Q: The target is a BFD-like [2Fe-2S]-binding domain-containing protein from Bacillota.

Target sequence: MNDNNNLNQQVIDKMTKVCICRAISRAKIKEAIKNGAHTVEAVAEKTGATKGSCKGCRCRDKIEELIEDNQ

Starting antibody Fv: VH: EVQLLESGGGVVQPGGSLRLSCAASGFTFSKSAMNWVRQAPGRGLEWVSAINRREDFIYYADSVKGRFTISRDNSKNTLYLQMNSLRAEDTAVYYCAKESQVETPEFDYSLIDYWGQGTLVTVSS VL: DIVMTQSPLSLPVTPGEPASISCRSSQSLSEGEFPALLDWYLQKPGQSPQLLIYLVSFRASGVPDRFSGSGSGTDFTLKISRVEAEDVGVYYCMQAFAFPDTFGQGTRLEIK

Modelled complex:
């Protein structure tokens, strides 16, 4: 098992912001998906993503990509 | 290689209509948000409109709202701009532009990074 | 709308010398301690715009390291450490913090 790569990715996910306007990390979005959020709207409800000044234009498509990749 | 090719520009009288097309290749069109940006002759850049991949997030500059409609056909890899009620101030080169996702250690960010060659729209009597 | 103001609007430079372009926004382009949503574009003569710098300071792929960006809040700077002939064109800053996206007026860099 490549435990070092998994640990590095976990740290990166906690540090990397997907929704910059609301400071929502990739880890928070992945956690919402793991816990049953399967749409951008459901992720937004659980995390607050997309609700900043940009109204999700910079992060909405990335969140959808994460949903597709983590289902 | 990413390629964007605009077409449909031309000369039209005030009040007229034109439909611009942007043929896309070299990337997965259906996964990219798309933009129109225009540049009046000898002037700077003005963002016009954006549409996301699912077409459920569409925005327009106030100067064109109600007159222009952005749309896309993901099966044809084509972005459109329907321009109605054209005015002299709409005279510009119109660029089709693609968003890409980039990552830094701190951020996932979507940005406008590839632009077509542009198509000229002239609105004159 | 967020107004973006560039200075100077015309910038003649001697090859090999540094250049500096200022961009100021009518409101902050960041929320809290996060980087400002400010990008830089270059439009070379007869060409479409091309991305140079994103998120204030990150160089786009293929952009030489003589280009650097800095700034925060409402004040941003693009620097070219040694200008080359191929750097001629119009430089635009653009904010992506709030819809609609808006550009500065452009700074025309010319070789003198």
């Amino acid at each position: 098992m490549n435990d070092n790569n998994n640990l590095n990715q976990q740290v990166i996910d906690k540090m990397t912001k997907v929704c910059i306007c609301r400071a929502i990390s990739r880890a928070k979005i992945k956690e919402a998906i793991k816990n049953g959020a399967h749409t951008v709207e459901a992720v937004a409800e659980k995390t607050g993503a997309t609700k900043g000044s940009c109204k999700g234009c910079r992060c909405r498509d990335k969140i959808e990509e994460l949903i597709e990749d983590n289902q | 290689e990413v390629q964007l090719l605009e077409s449909g520009g031309g000369v039209v009288q005030p009040g007229g209509s034109l439909r611009l097309s942007c043929a896309a290749s070299g990337f997965t069109f259906s996964k990219s948000a798309m933009n129109w940006v225009r540049q009046a002759p000898g002037r700077g850049l003005e963002w016009v409109s954006a549409i996301n991949r699912r077409e459920d997030f569409i925005y327009y500059a106030d100067s064109v709202k109600g007159r222009f409609t952005i749309s896309r056909d993901n099966s044809k890899n084509t972005l459109y701009l329907q321009m109605n009620s054209l005015r002299a101030e709409d005279t510009a080169v119109y660029y089709c532009a693609k968003e890409s996702q980039v990552e830094t250690p701190e951020f996932d960010y979507s940005l406008i990074d590839y632009w077509g060659q542009g198509t000229l729209v002239t609105v004159s009597s | 709308d967020i107004v973006m103001t560039q200075s100077p609007l015309s910038l003649p430079v001697t090859p090999g010398e540094p250049a500096s372009i200022s961009c100021r926004s009518s409101q902050s382009l960041s929320e809290g301690e996060f980087p400002a949503l400010l990008d830089w574009y270059l439009q070379k003569p007869g060409q479409s715009p091309q991305l140079l710098i994103y998120l204030v300071s990150f160089r786009a792929s293929g952009v030489p390291d003589r280009f650097s960006g800095s700034g925060s809040g409402t004040d941003f700077t693009l620097k070219i450490s040694r200008v080359e002939a191929e750097d001629v064109g119009v430089y635009y800053c653009m904010q992506a913090f709030a819809f609609p996206d808006t550009f500065g007026q452009g700074t025309r860099l010319e070789i003198k």

A: All structures and effects of sequence changes here are inferred from computer predictions, not measured.

Q: Numbering each chain sequentially, what do heavy D108P and light F34Y, A96M and D101A do?

A: They give a predicted loss, and the start remains the incumbent. Heavy D108 and light D101 formed salt bridges to the target, which proline and alanine cannot. Proline also lacks a backbone NH, possibly disrupting the pairing with target K17, but the candidate's placement is too uncertain to tell.

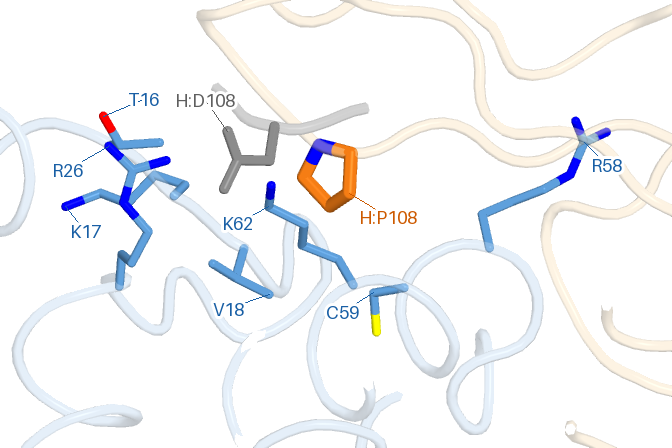
Heavy D108P near target K17, R26 and K62, with the old side chain gray, the new orange and the target blue. Here and below, any dashes link polar atoms that lie close in one sampled model; only those that persist from model to model count as bonds in the text.

Q: What about heavy E106Q and F107V with light F97W?

A: Predicted binding is unchanged. In CDR-H3, Q106 keeps the backbone bond to target K17 and the smaller V107 still meets target I20. Light W97 trades target S53 and C54 for C21.

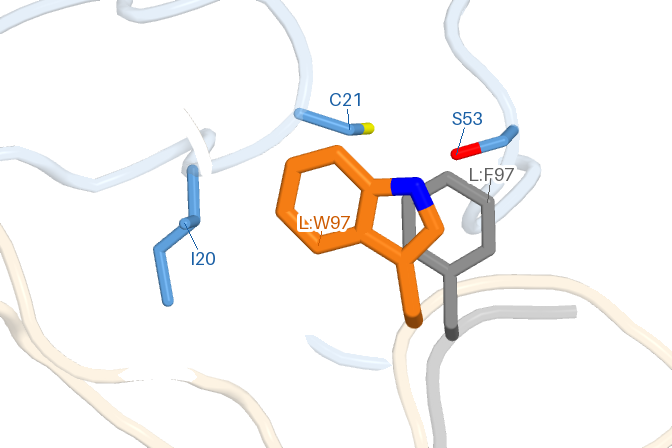
Light F97W beside target I20, C21 and S53.

Q: And heavy R53S and D108Q with light F97S?

A: The candidate ranks level. Heavy S53 gives up the salt bridge to target E68 but hydrogen-bonds to D61. Heavy Q108 keeps the backbone pairing and hydrogen-bonds to target R26, so charge there seems dispensable.

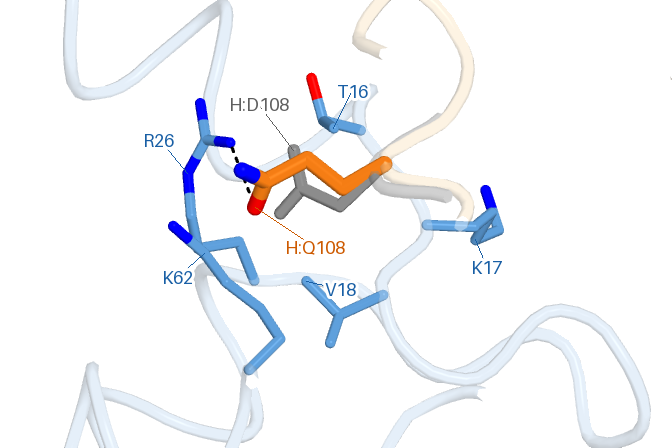
Heavy D108Q near target K17, R26 and K62.

Q: How do heavy K31V and F107T fare with light A96W?

A: They are expected to hurt, and no reliable binding geometry emerges. Threonine may suit target I20 poorly, or tryptophan may crowd target R58, where light A96 sat.

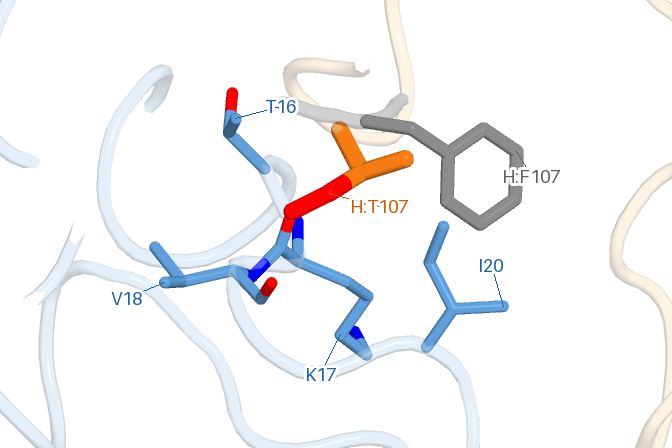
Heavy F107T near target V18 and I20.

Q: Suppose the edits are heavy A33V, R54P and F57W?

A: That ranks lower, again with uncertain placement. Heavy A33 and F57 only grazed the target, whereas R54 in CDR-H2 made a salt bridge to target E64, which proline cannot replace.

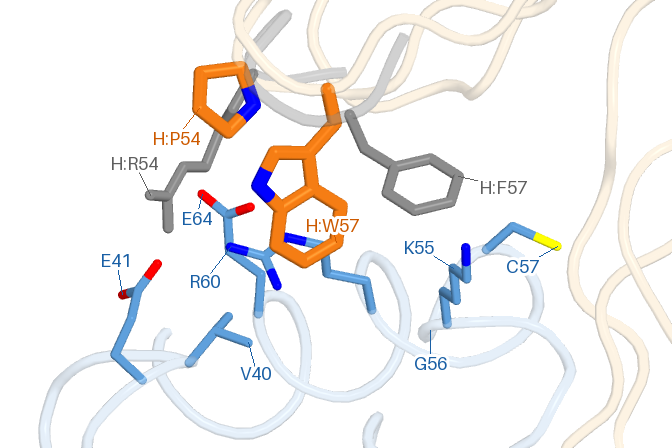
Heavy F57W and R54P laid onto the earlier pose, near target K55, R60 and E64.

Q: What comes of heavy A33Q and F57Y with light F97W?

A: A predicted gain makes this the incumbent. Heavy Q33 reaches further than alanine, hydrogen-bonding to the target C57 backbone, and heavy Y57 rests against target R60. Light W97 adds target C21 and hydrogen bonds to S53 while keeping C54. The credit is shared.

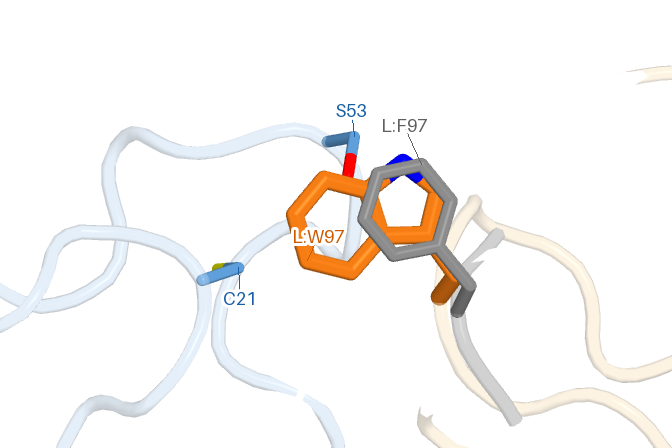
Light F97W beside target C21 and S53.

Q: What happens with heavy D108Y and light E31K?

A: Predicted binding is improved, and both carry forward. Heavy Y108 loses the salt bridge to target R26 but retains the K17 backbone bond and lies against K62. Light K31 has no steady partner, and the contacts don't readily explain the gain.

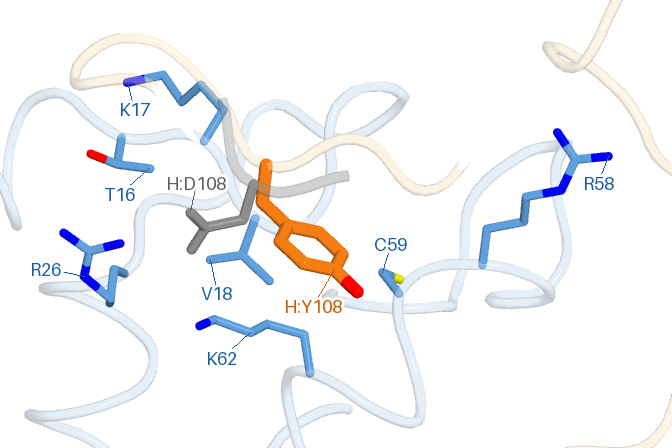
Heavy D108Y near target K17, R26 and K62.

Q: And heavy E106F and F107R with light W97T?

A: They bring a large predicted loss. Light T97 keeps a backbone bond to target S53 but loses C21 and C54. Heavy R107 puts a charge against hydrophobic target I20, plausibly a poor match. Heavy F106 does reach target M15.

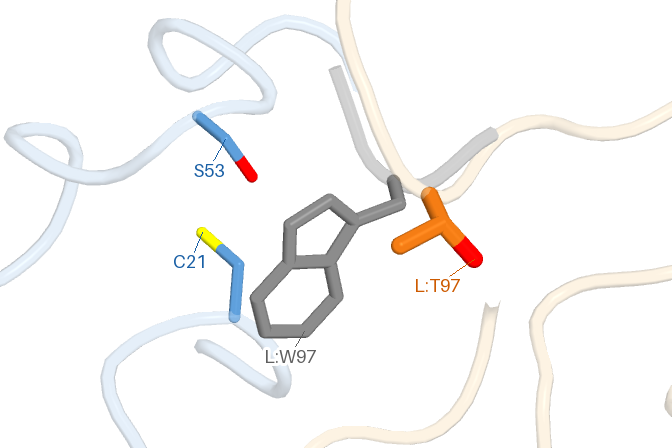
Light W97T beside target C21 and S53.

Q: What of heavy D56T, Y59T, Y108L and Y109F?

A: This ranks far lower. Heavy L108 and F109 keep their predecessors' partners, and T56 gains target E64. Heavy T59 loses target C57 and the hydrogen bond to R60, one possible cause.

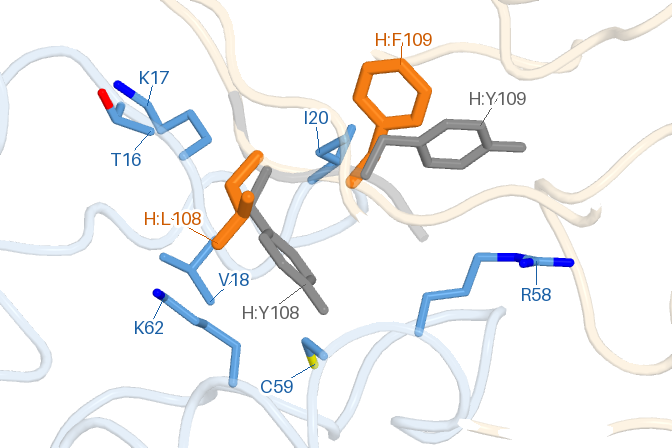
Heavy Y108L and Y109F near target K17, I20 and K62.

Q: Do heavy E106Q and light F99V change anything?

A: The ranking holds steady, so the incumbent stays. Both preserve backbone bonds, to target K17 and S53 respectively. Light V99 releases target K55 but still touches C54, suggesting the ring is optional.

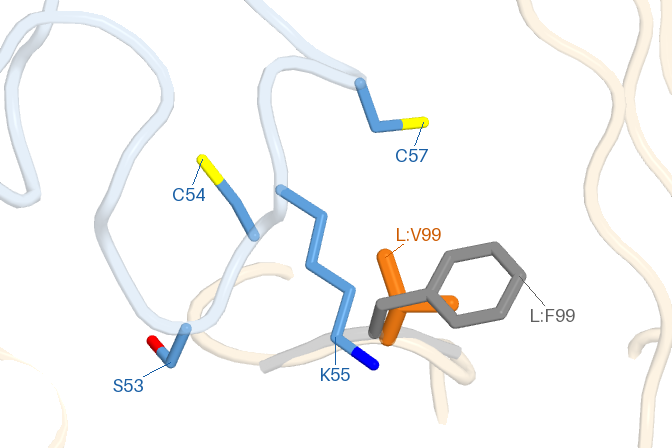
Light F99V beside target S53, C54 and K55.

Q: How about heavy E99N, F107V and S110K?

A: Predicted binding is reduced. Heavy N99 loses the salt bridge to target R58, while V107 holds I20. Heavy K110 pairs with target D61 but brings positive charge beside R58, which may offset that.

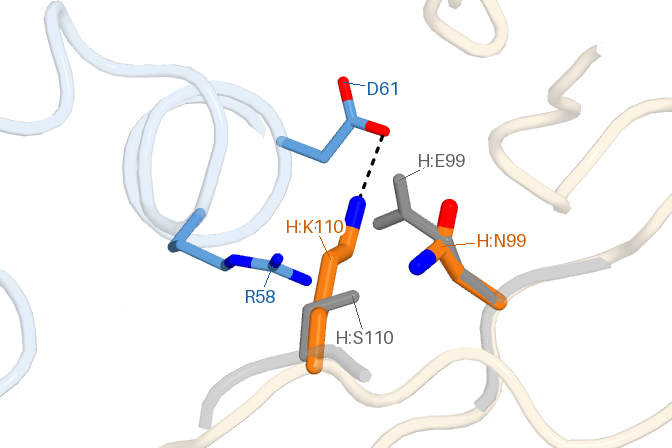
Heavy S110K and E99N near target R58 and D61.

Q: What follows from heavy R54E, Y59W and P105S?

A: They are expected to hurt. Reversing the charge at heavy 54 removes salt bridges to target E64 and E68, a plausible cause. Heavy S105 also loses a bond to target T16, although W59 spreads over more of the target.

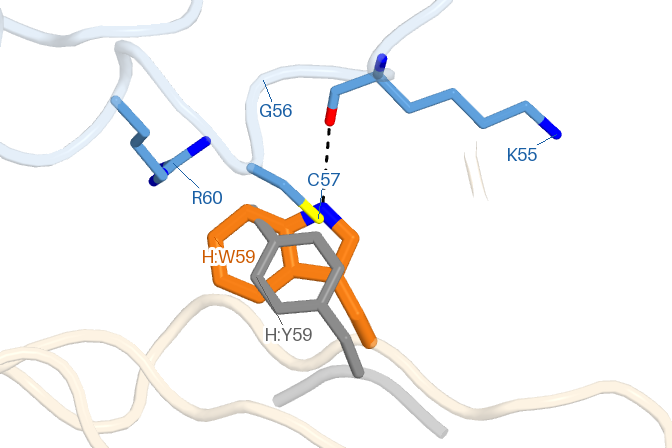
Heavy Y59W near target K55, G56, C57 and R60.

Q: And heavy E99Y and F107S with light L37F?

A: The predicted loss is large. Heavy Y99 touches target R58 without the former salt bridge. Heavy S107 and light F37 both still meet target I20, but a small polar residue and a bulkier ring may fit it poorly.

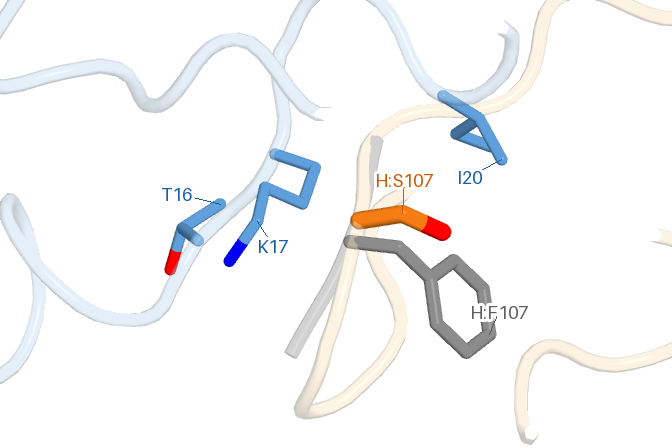
Heavy F107S near target K17 and I20.

Q: Where do heavy E103F and I112D land?

A: They rank much lower. Heavy F103 forfeits salt bridges to target R26 and K62, and heavy D112 loses isoleucine's contact with target R58 despite its opposite charge. Either could be responsible.

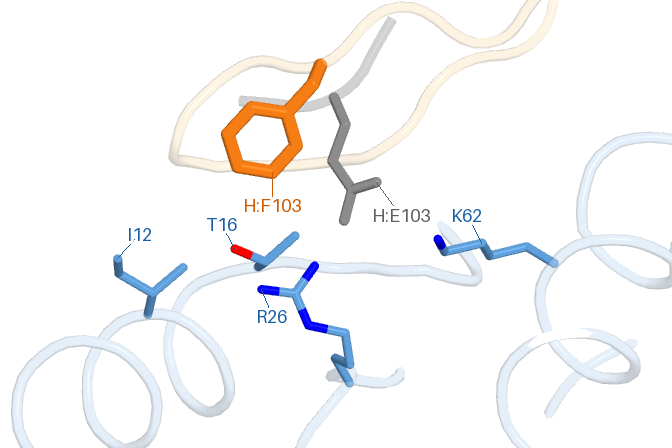
Heavy E103F near target T16, R26 and K62.

Q: What about heavy E99Y and F107V with light F34L and F99V?

A: The candidate ranks higher and becomes the incumbent. Light L34 adds target A23 to K17, while heavy V107 and light V99 retain target I20 and C54. Smaller hydrophobic residues may seat the loops better. Heavy Y99 only brushes target R58, so that salt bridge appears nonessential.

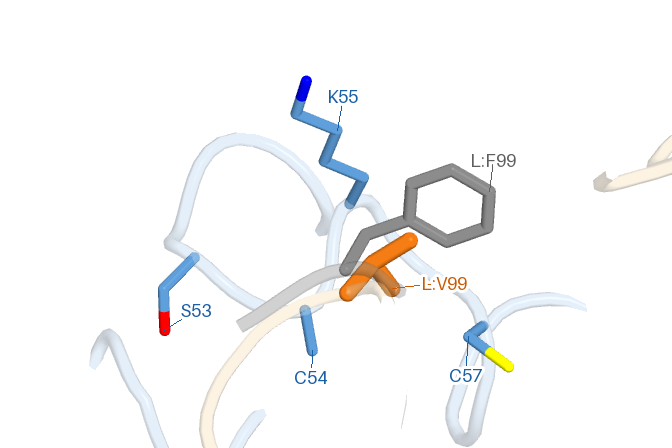
Light F99V beside target S53, C54 and C57.

Q: And heavy Y99N with light A96G, W97F and V99I?

A: Predicted binding is unchanged. Light F97 keeps target C21 but drops the C54 bond, light G96 gains a backbone bond to target R58, and light I99 adds target K55. Heavy N99 stays marginal. These exchanges may cancel.

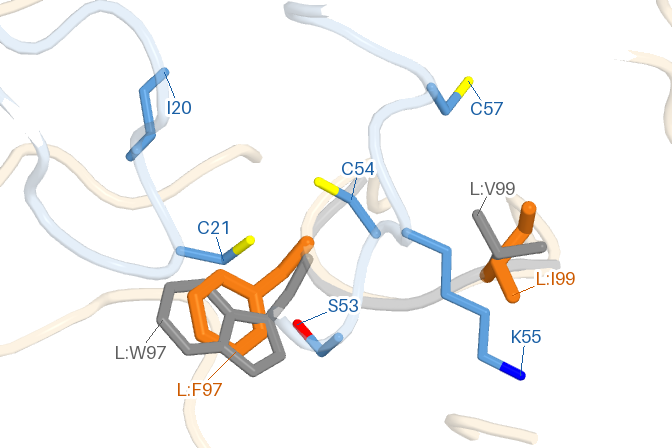
Light W97F and V99I near target C21, S53, C54 and K55.

Q: What do heavy E106Q and S110I do?

A: They are expected to help, and both are kept. Their partners remain target K17 and R58, so contacts alone don't explain it. Isoleucine may cover the arginine's nonpolar stem better, but that edit never appears alone.

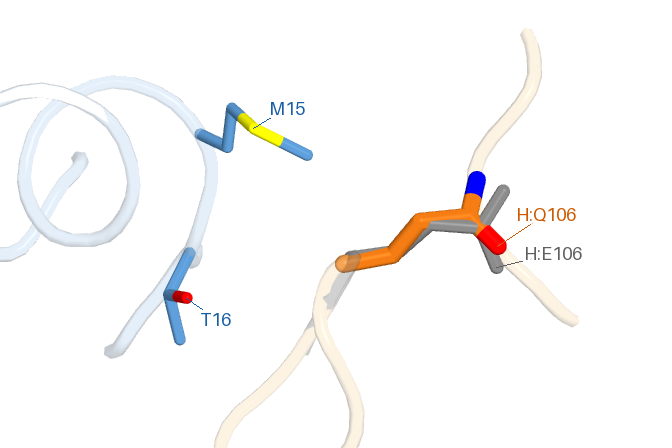
Heavy E106Q near target M15 and T16.

Q: And heavy K31S with light D101F?

A: They make no predicted difference and are not kept. Heavy 31 has no steady contact either way. Light F101 exchanges the salt bridge to target R58 for contact with C54 and C57.

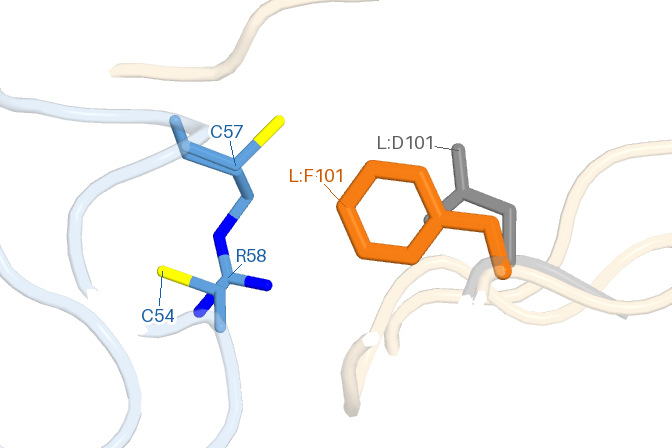
Light D101F near target C54, C57 and R58.

Q: Which design is best overall?

A: The incumbent, with heavy A33Q, F57Y, E99Y, E106Q, F107V, D108Y and S110I, and light E31K, F34L, F97W and F99V. It ranks far above the start, with a confidently predicted interface.

Final sequence: VH: EVQLLESGGGVVQPGGSLRLSCAASGFTFSKSQMNWVRQAPGRGLEWVSAINRREDYIYYADSVKGRFTISRDNSKNTLYLQMNSLRAEDTAVYYCAKYSQVETPQVYYILIDYWGQGTLVTVSS VL: DIVMTQSPLSLPVTPGEPASISCRSSQSLSKGELPALLDWYLQKPGQSPQLLIYLVSFRASGVPDRFSGSGSGTDFTLKISRVEAEDVGVYYCMQAWAVPDTFGQGTRLEIK

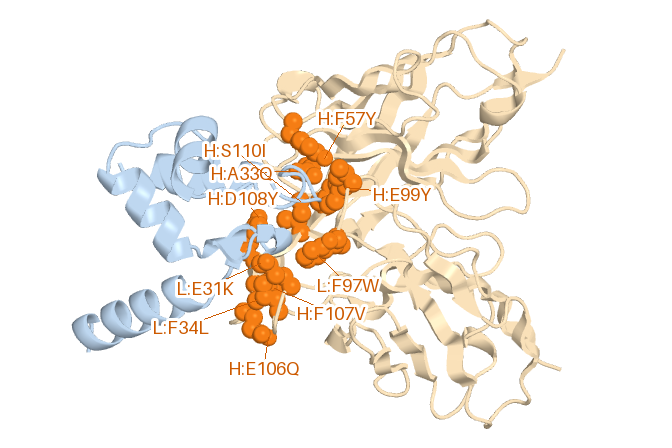
The final complex, with the target pale blue, the binder pale orange and changed side chains as orange spheres.

Q: What does this target want from a binder?

A: The predictions favor backbone pairing, from heavy 106 and 108 to target K17 and from light 97 and 99 to target S53 and C54. They favor hydrophobic cover for target I20, from heavy V107, heavy Y109 and light L37, and an aromatic light 97 against target C21. Target R58 accepts nonpolar neighbors such as heavy I110, and heavy Q33 and Y57 suit target C57 and R60. Matching charges remain at heavy R54, facing target E64, and heavy E103, facing target R26.

Because edits come in groups, the warnings are tentative. The predictions disfavor proline at heavy 54 or 108, an acid at heavy 54 or 112, polar residues at heavy 107, and giving up heavy Y59 or E103.